The binder covers an exposed, partly hydrophobic loop of an NlpC/P60 domain-containing protein, along with the face of a neighboring helix and the loop beyond it. It is an 88-residue minibinder that meets this surface with β-strands and loops. All structures and outcomes described here come from computation, and none from an assay.

Target sequence: MTSEPQALIAARAWIGTPYVLSAALRGVGCDCIGLVRGVWSDVTGKPAPAPPPWRADWANSSARPLVQAARQYLCPIALDAARPGDVVVLRMQGNREAHCGILEQDGQFIHALEGVGVTRVPFAAYRAGLSFAARFPSSEELD

Starting binder sequence: LPRRRRFIIIIDYNDPSYVLPRNGDSIYATVVDAETGEVVADGPVRYFAPPGRPPTFEFEDFDGRIHRVRARKARSRDGNLYVEVEEL

Here is the predicted structure of the unmutated complex.
Amino acid sequence: MTSEPQALIAARAWIGTPYVLSAALRGVGCDCIGLVRGVWSDVTGKPAPAPPPWRADWANSSARPLVQAARQYLCPIALDAARPGDVVVLRMQGNREAHCGILEQDGQFIHALEGVGVTRVPFAAYRAGLSFAARFPSSEELD
Amino acid sequence: LPRRRRFIIIIDYNDPSYVLPRNGDSIYATVVDAETGEVVADGPVRYFAPPGRPPTFEFEDFDGRIHRVRARKARSRDGNLYVEVEEL
């Protein structure tokens, strides 16, 4: 009885959460990283650590802090292997690697957008900025 | 006329013991009266966010009274989440 990835099911439950910078509390507030941290915790049953203190010019940093966090907590994948339920990291205007979200079915994308909250939109508008992709670990990969 | 009390629930994300809650979990938080600024609770606050319903919290104040409150809006500042709530 195979169904959609747990991460996608969890991400949909966050739709409608207001945008609040640095937050990750479903229904109360989250930002783009907060959505991914929340879904990670939902899928793994584990506490997620606090986000890195990222402000100022971190998005232009050669350290790539969103990618570093994704490598630490998620399983990196090739960009052309990304599918519904996977995390995508996106370059925004000014080549700033400052956004992320979770792929949905039907070419859609779930993300936390300032002024809107967690919402579903066509991914086509964001595809050109795609710079990294990763998959949530299986909570049942055990054993 | 009775009026609904308002509180601010203050959650410290930088606390090493902070865990993102699921529906029905408790979060350690400080609760203040929104009008007076007086701290009225400092301990577990139970969080409820069933799908399709507005989130609510439940906490016991220092006088032993149980409050059920609805989240109105939130903001973050300096590693803290400030959740404005109104008593149901």

Initially, the binder's strands lie against target L25 and V28, while binder loop residues 19–22 reach target R37, S41, D42 and P47. Each mutant is made from and compared with the parent sequence, meaning the best design up to that point. All substitutions are in the binder.

## Mutant 1: L20A, Y47L

Binder loop residue L20 rests on target A24, R37 and S41, while strand residue Y47 lies against target L25 and hydrogen-bonds to the R26 backbone. If L20A and Y47L are introduced, binding is predicted to weaken, so neither is kept. A20 retains only target A24 and L47 only target L25, although binder L81 gains target V20. Lost helix packing, the missing hydrogen bond or both may be responsible.

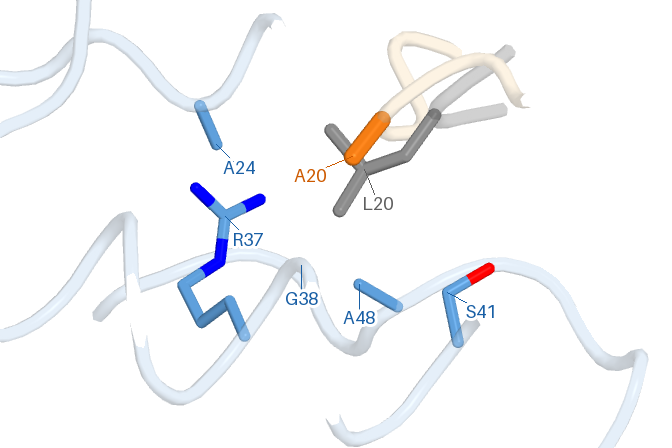
L20A near target A24, R37 and S41, with the old side chain gray, the new one orange and target residues blue. These views use one predicted model apiece and draw its polar contacts as dashes; the text follows the consensus of the predictions, so the two can differ.

## Mutant 2: A71F

A71, on the binder's fifth strand, only grazes target V28. In the model, A71F is a gain for binding, and it joins the parent sequence. The ring settles against target P18 and V28, probably burying nonpolar surface that a methyl group cannot reach.

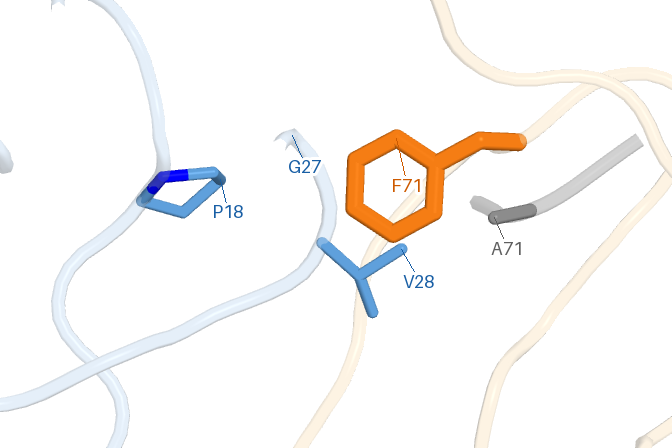
A71F beside target P18, G27 and V28.

## Mutant 3: A49N

Binder loop residue A49 hydrogen-bonds through its backbone to target R26. Carrying A49N, the binder is expected to attach about as firmly, and the parent sequence stands. N49 bonds to the target R26 backbone, apparently exchanging one polar interaction for another of similar value.

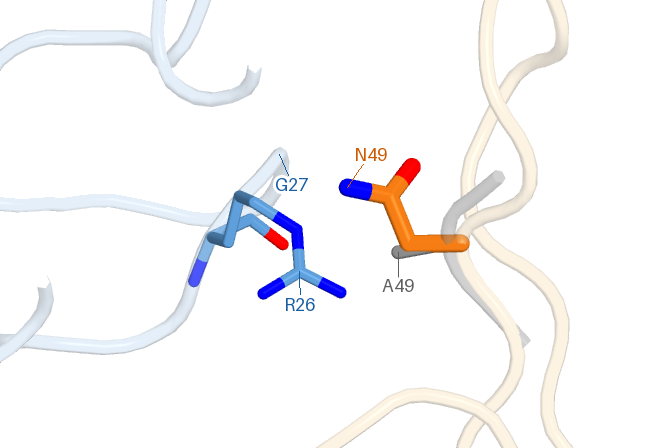
A49N beside target R26 and G27.

## Mutant 4: I27E

I27, on the binder's second strand, lies against target L25. If I27E is introduced, modelled binding weakens, and isoleucine stays. Glutamate makes no lasting target contact, and binder R22 loses its hydrogen bonds to the target backbone at S41 and D42. A carboxylate is presumably a poor neighbor for leucine, which offers nothing to replace the water around the charge.

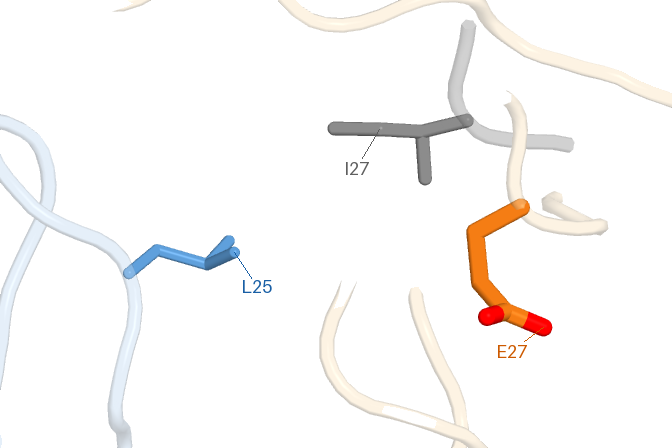
I27E beside target L25.

## Mutant 5: I27V, F71I

Binder I27 contacts target L25, and binder F71 spans target P18 and V28. Together, I27V and F71I are a large loss for predicted binding and are set aside. V27 no longer holds target L25, and I71 keeps only target V28. Binder A74 closes on target V28, but R22 loses its bonds to the target helix. Shortening both side chains probably leaves the hydrophobic loop less well covered.

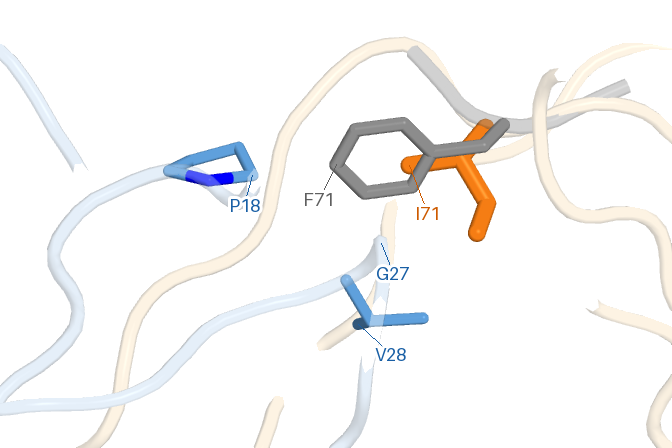
F71I beside target P18, G27 and V28.

## Mutant 6: A74I

A74, on the binder's fifth strand, lightly brushes target V20 and V28. Carrying A74I, the binder is predicted to attach far less firmly, so alanine is retained. The mutant cannot be placed reliably on the target, leaving no contacts to interpret. One possibility is that a bulky, branched side chain does not fit the gap.

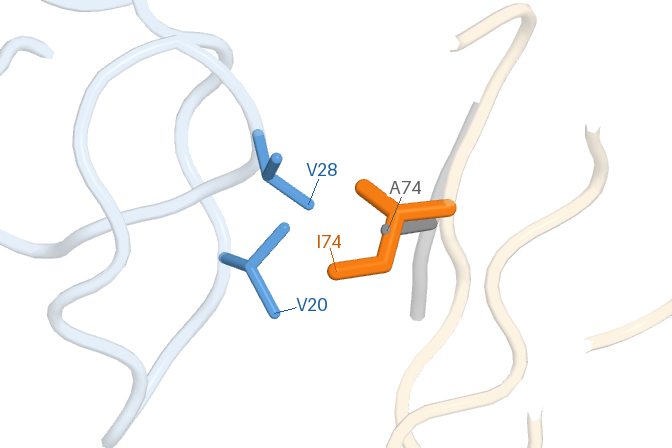
A74I near target V20 and V28.

## Mutant 7: Y47F, F71A

Binder Y47 engages target L25 and the R26 backbone, while binder F71 covers target P18 and V28. If Y47F and F71A are introduced, computed binding weakens, and the parent sequence is unchanged. F47 meets target L25 and V28 but lacks the hydrogen bond, and A71 scarcely reaches target V28. Binder R22 loses its helix bonds, and I27 leaves target L25. Undoing A71F could explain the decline alone, so the value of the hydroxyl is unresolved.

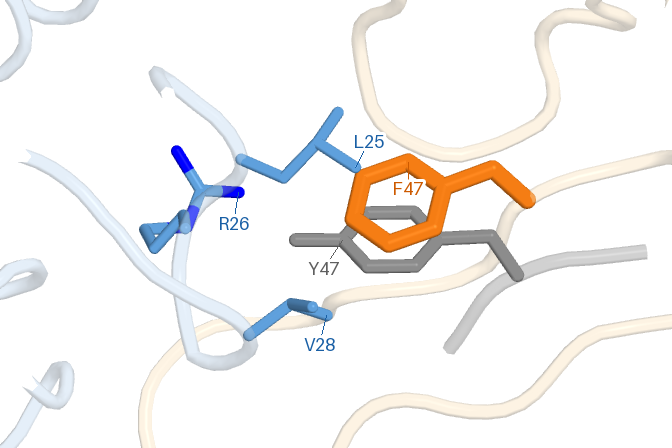
Y47F beside target L25, R26 and V28.

## Mutant 8: Y47W

Binder Y47 combines packing against target L25 with a hydrogen bond to the target R26 backbone. Y47W is a large predicted loss for binding and is not adopted. Tryptophan lies against target L25 and R26, and binder A49 also packs against that arginine, but the tyrosine's bond disappears, as does the bond from binder R22 to target D42. Extra aromatic surface seems unable to replace a well-placed polar group.

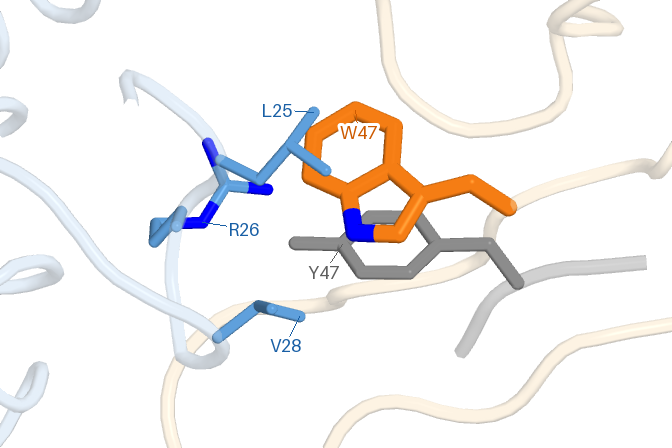
Y47W beside target L25, R26 and V28.

## Mutant 9: Y47R, A74L

Binder Y47 contacts target L25 and R26, and binder A74 sits just within reach of target V20 and V28. Carrying Y47R and A74L, the binder is expected to attach much less firmly, and both are dropped. No dependable binding arrangement emerges. Crowding at position 74 would agree with A74I, but a charge beside target L25 could also contribute.

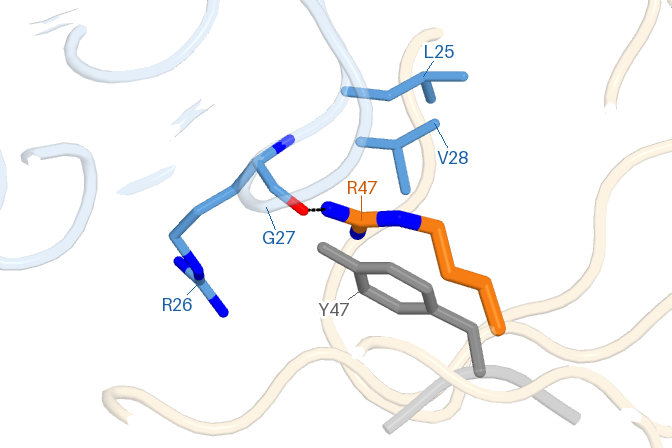
Y47R near target L25, R26, G27 and V28.

## Mutant 10: R22V, A74K

Binder loop residue R22 bonds to the target backbone at S41 and D42 and rests on G45, while binder A74 skims target V20 and V28. If R22V and A74K are introduced, predicted binding weakens sharply, and neither is retained. The binder's placement is again uncertain. Lysine brings bulk and charge toward the target valines, a plausible cause that cannot be separated from removing the arginine.

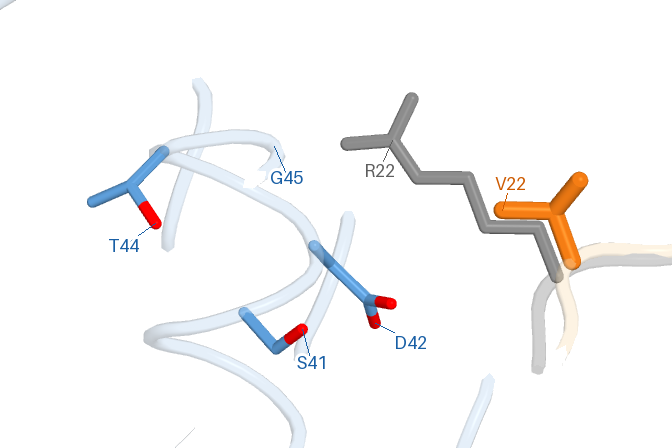
R22V near target S41, D42, T44 and G45, with the mutant overlaid on the parent's pose.

## Mutant 11: R22V, F71N, V83L

Binder R22 bonds to the target helix, F71 covers target P18 and V28, and V83, on the sixth strand, also meets target V28. In the model, R22V, F71N and V83L together are a large loss for binding, and the parent sequence stands. V22 only grazes the target. Binder N71, L83 and now A74 all contact target V28, but position 71 loses target P18. A polar amide probably suits this patch poorly, though its share of the loss is unknown.

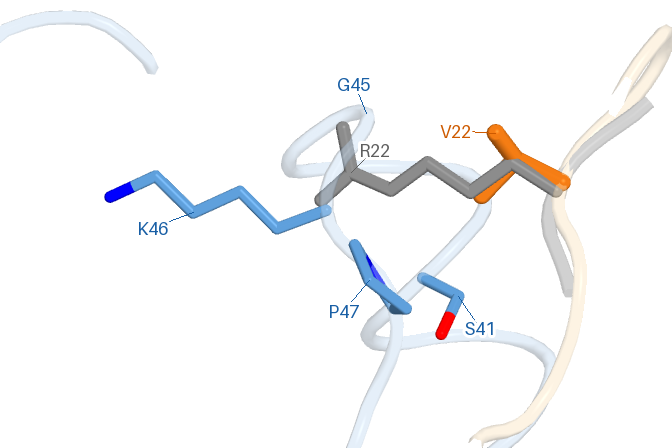
R22V near target S41, G45, K46 and P47, with the parent binder overlaid on the mutant's pose.

## Mutant 12: Y13H, Y47V

Binder loop residue Y13 touches target S22, and binder Y47 engages target L25 and R26. Carrying Y13H and Y47V, the binder is predicted to attach far less firmly, so both are discarded. H13 adds a hydrogen bond to the target S22 backbone, but V47 makes no persistent contact. Binder I27 loses target L25, and R22 its helix bonds. The new bond apparently cannot offset the losses around target L25.

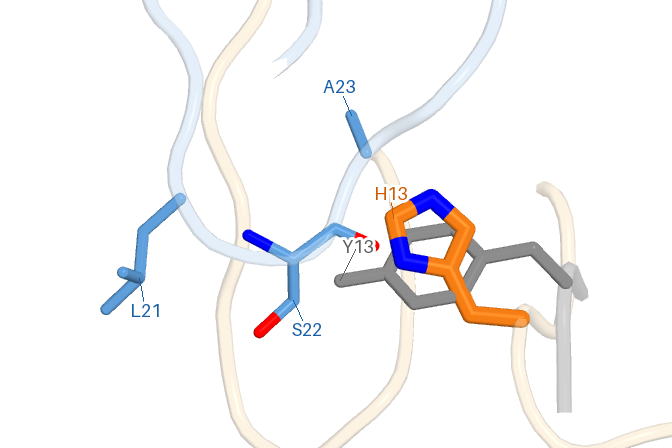
Y13H beside target L21, S22 and A23.

## Mutant 13: F62K, F71G

Binder loop residue F62 has no regular target contact, whereas F71 lies on target P18 and V28. If F62K and F71G are introduced, binding is expected to weaken, and neither is kept. Neither new residue holds the target, and binder R22 loses its bond to target S41. Removing the ring at 71 is the likelier cause, although either substitution might disturb the binder's fold.

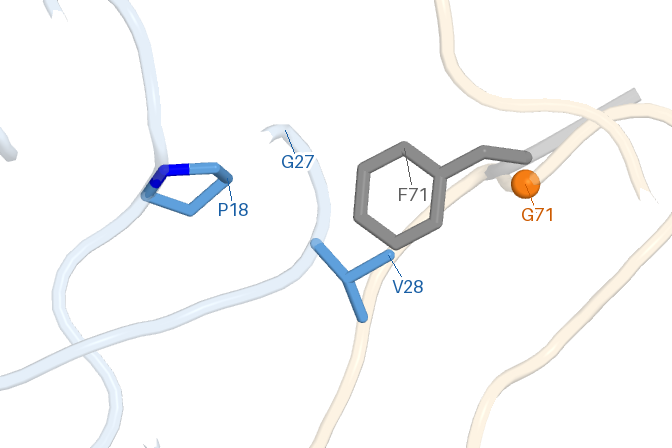
F71G near target P18, G27 and V28.

## Mutant 14: F71S, L81I

Binder F71 covers target P18 and V28, and L81, on the sixth strand, contacts target L25. F71S with L81I is a loss for computed binding and is not carried forward. S71 hardly reaches target V28, while I81 shifts to target A23. Binder I27 also leaves target L25, and R22 trades its helix bonds for the target G45 backbone. Thinner packing at both hydrophobic patches probably accounts for the decline.

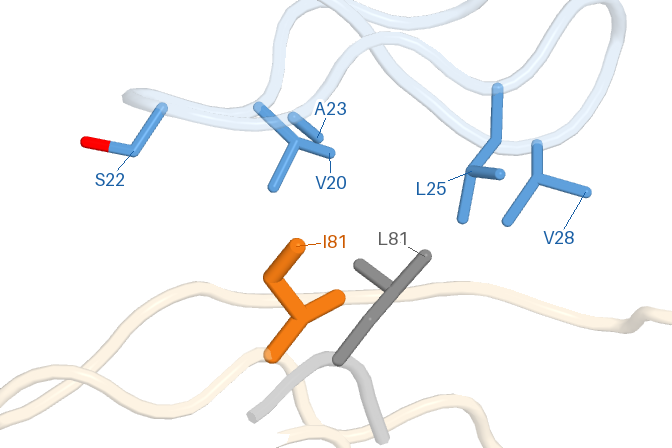
L81I among target V20, S22, A23, L25 and V28.

## Mutant 15: F57L, S76V

F57, on the binder's fourth strand, has only marginal contact with target V28, and S76, on the fifth, hydrogen-bonds to the target L21 backbone. Carrying F57L and S76V, the binder attaches less firmly in the model, and the parent sequence remains. L57 falls out of steady contact, while V76 rests on target S22 and A23. Valine cannot reproduce the hydrogen bond of a serine hydroxyl, which may explain part of the result.

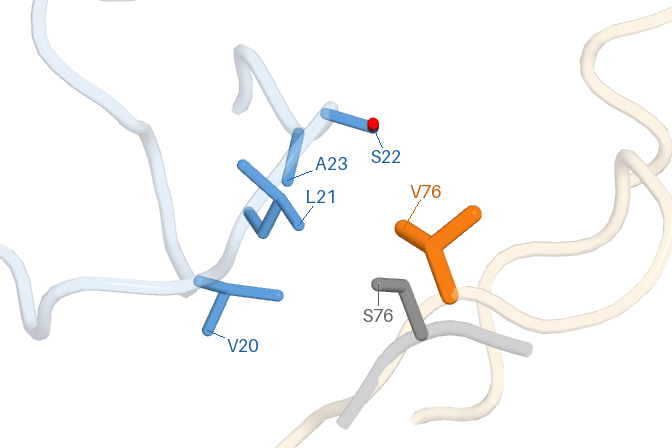
S76V beside target V20, L21, S22 and A23.

## Mutant 16: F71I, R75V, V83M

Binder F71 spans target P18 and V28, R75 brushes target V20, and V83 meets target V28. If F71I, R75V and V83M are introduced into these strands, predicted binding weakens, and none is adopted. V75 and M83 preserve the earlier contacts, but I71 misses target P18. Binder R22 loses its helix bonds, and I27 loses target L25. This again suggests that isoleucine lacks the reach of phenylalanine, though it is not tested alone.

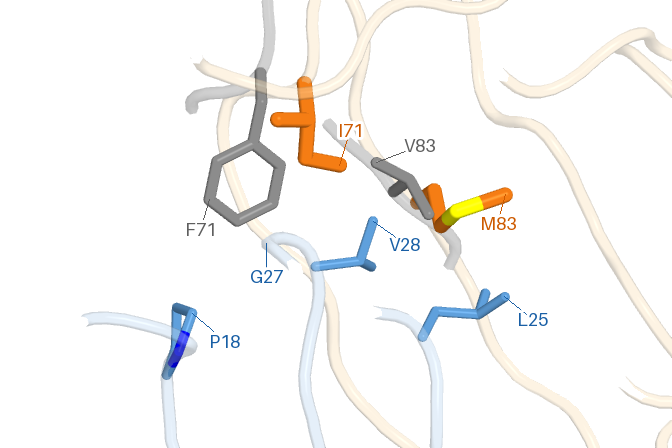
F71I and V83M near target P18, L25, G27 and V28.

## Mutant 17: Y13L, R22P

Binder Y13 rests on target S22, and binder R22 bonds to target S41 and D42 while touching G45. Y13L with R22P is a predicted gain for binding, and both enter the parent sequence. L13 contacts target S22 and A23, whereas P22 has no stable partner. Binder Y18 now bonds to the target backbone at S22 and A24 and lies against A24. Binder L20 leaves that alanine, and A49 loses its bond to target R26. The pair may reshape the binder loop to favor Y18, making the arginine's bonds dispensable.

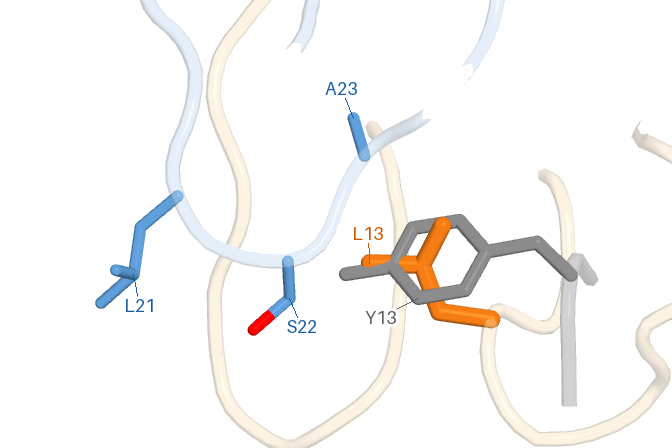
Y13L beside target L21, S22 and A23.

## Mutant 18: L20S, A49N, P55V

In the binder's loops, L20 now only grazes target S41, A49 scarcely meets target R26, and P55 lies on target G27 and V28. Carrying L20S, A49N and P55V, the binder is predicted to attach more firmly, and all three are kept. S20 nestles against target W14 and G38 and hydrogen-bonds to target R26 and D42. N49 also bonds to target R26, while V55 preserves the proline's contacts. Serine offers a hydroxyl that leucine and alanine lack, so the new polar network is a plausible cause, although no substitution is isolated in this background.

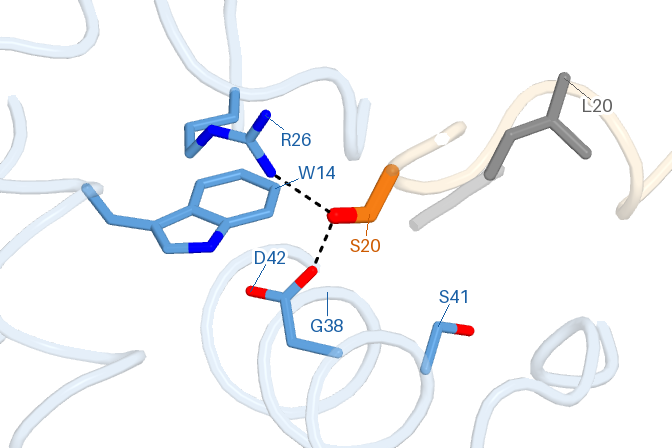
L20S among target W14, R26, G38, S41 and D42.

## Resulting design and interface preferences

Mutant 18 is the best design overall, with predicted binding far better than that of the starting sequence. It carries Y13L, L20S, R22P, A49N, P55V and A71F.

Final binder sequence: LPRRRRFIIIIDLNDPSYVSPPNGDSIYATVVDAETGEVVADGPVRYFNPPGRPVTFEFEDFDGRIHRVRFRKARSRDGNLYVEVEEL

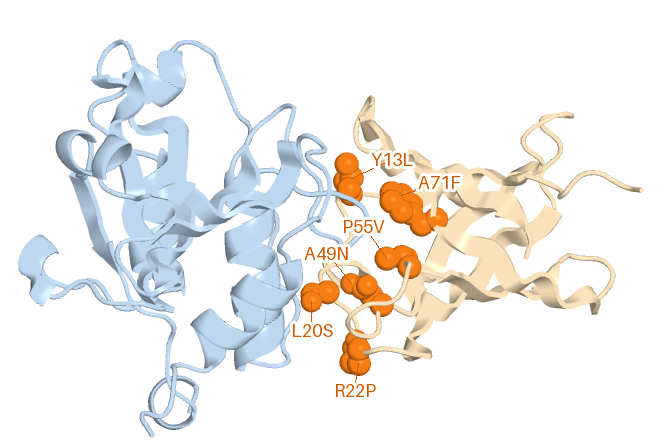
The final complex, with the target pale blue, the binder pale orange and side chains that differ from the start as orange spheres.

The predictions favor a binder that encloses the target's hydrophobic loop residues and hydrogen-bonds to the adjacent backbone. Binder Y18, P21, I27, Y47 and L81 surround target L25, while binder V55, F71 and V83 cover target V28. Phenylalanine at 71 also reaches target P18 and is the only substitution shown to help on its own. Tyrosine at 47 and serine at 76 appear to suit the target backbone at R26 and L21, although the evidence for serine comes from a double mutant.

In the binder's loops, the predictions favor leucine at 13 with proline at 22, and a small polar serine at 20 together with asparagine at 49 and valine at 55. These preferences are supported as combinations.

The predictions disfavor a negative charge at binder position 27, tryptophan at 47 and smaller side chains at 71. Every other replacement of Y47 also occurs in a mutant with weaker predicted binding. Position 74 is best left as alanine, since every mutant that enlarges it fares far worse, suggesting that its faint contact leaves little room to fill.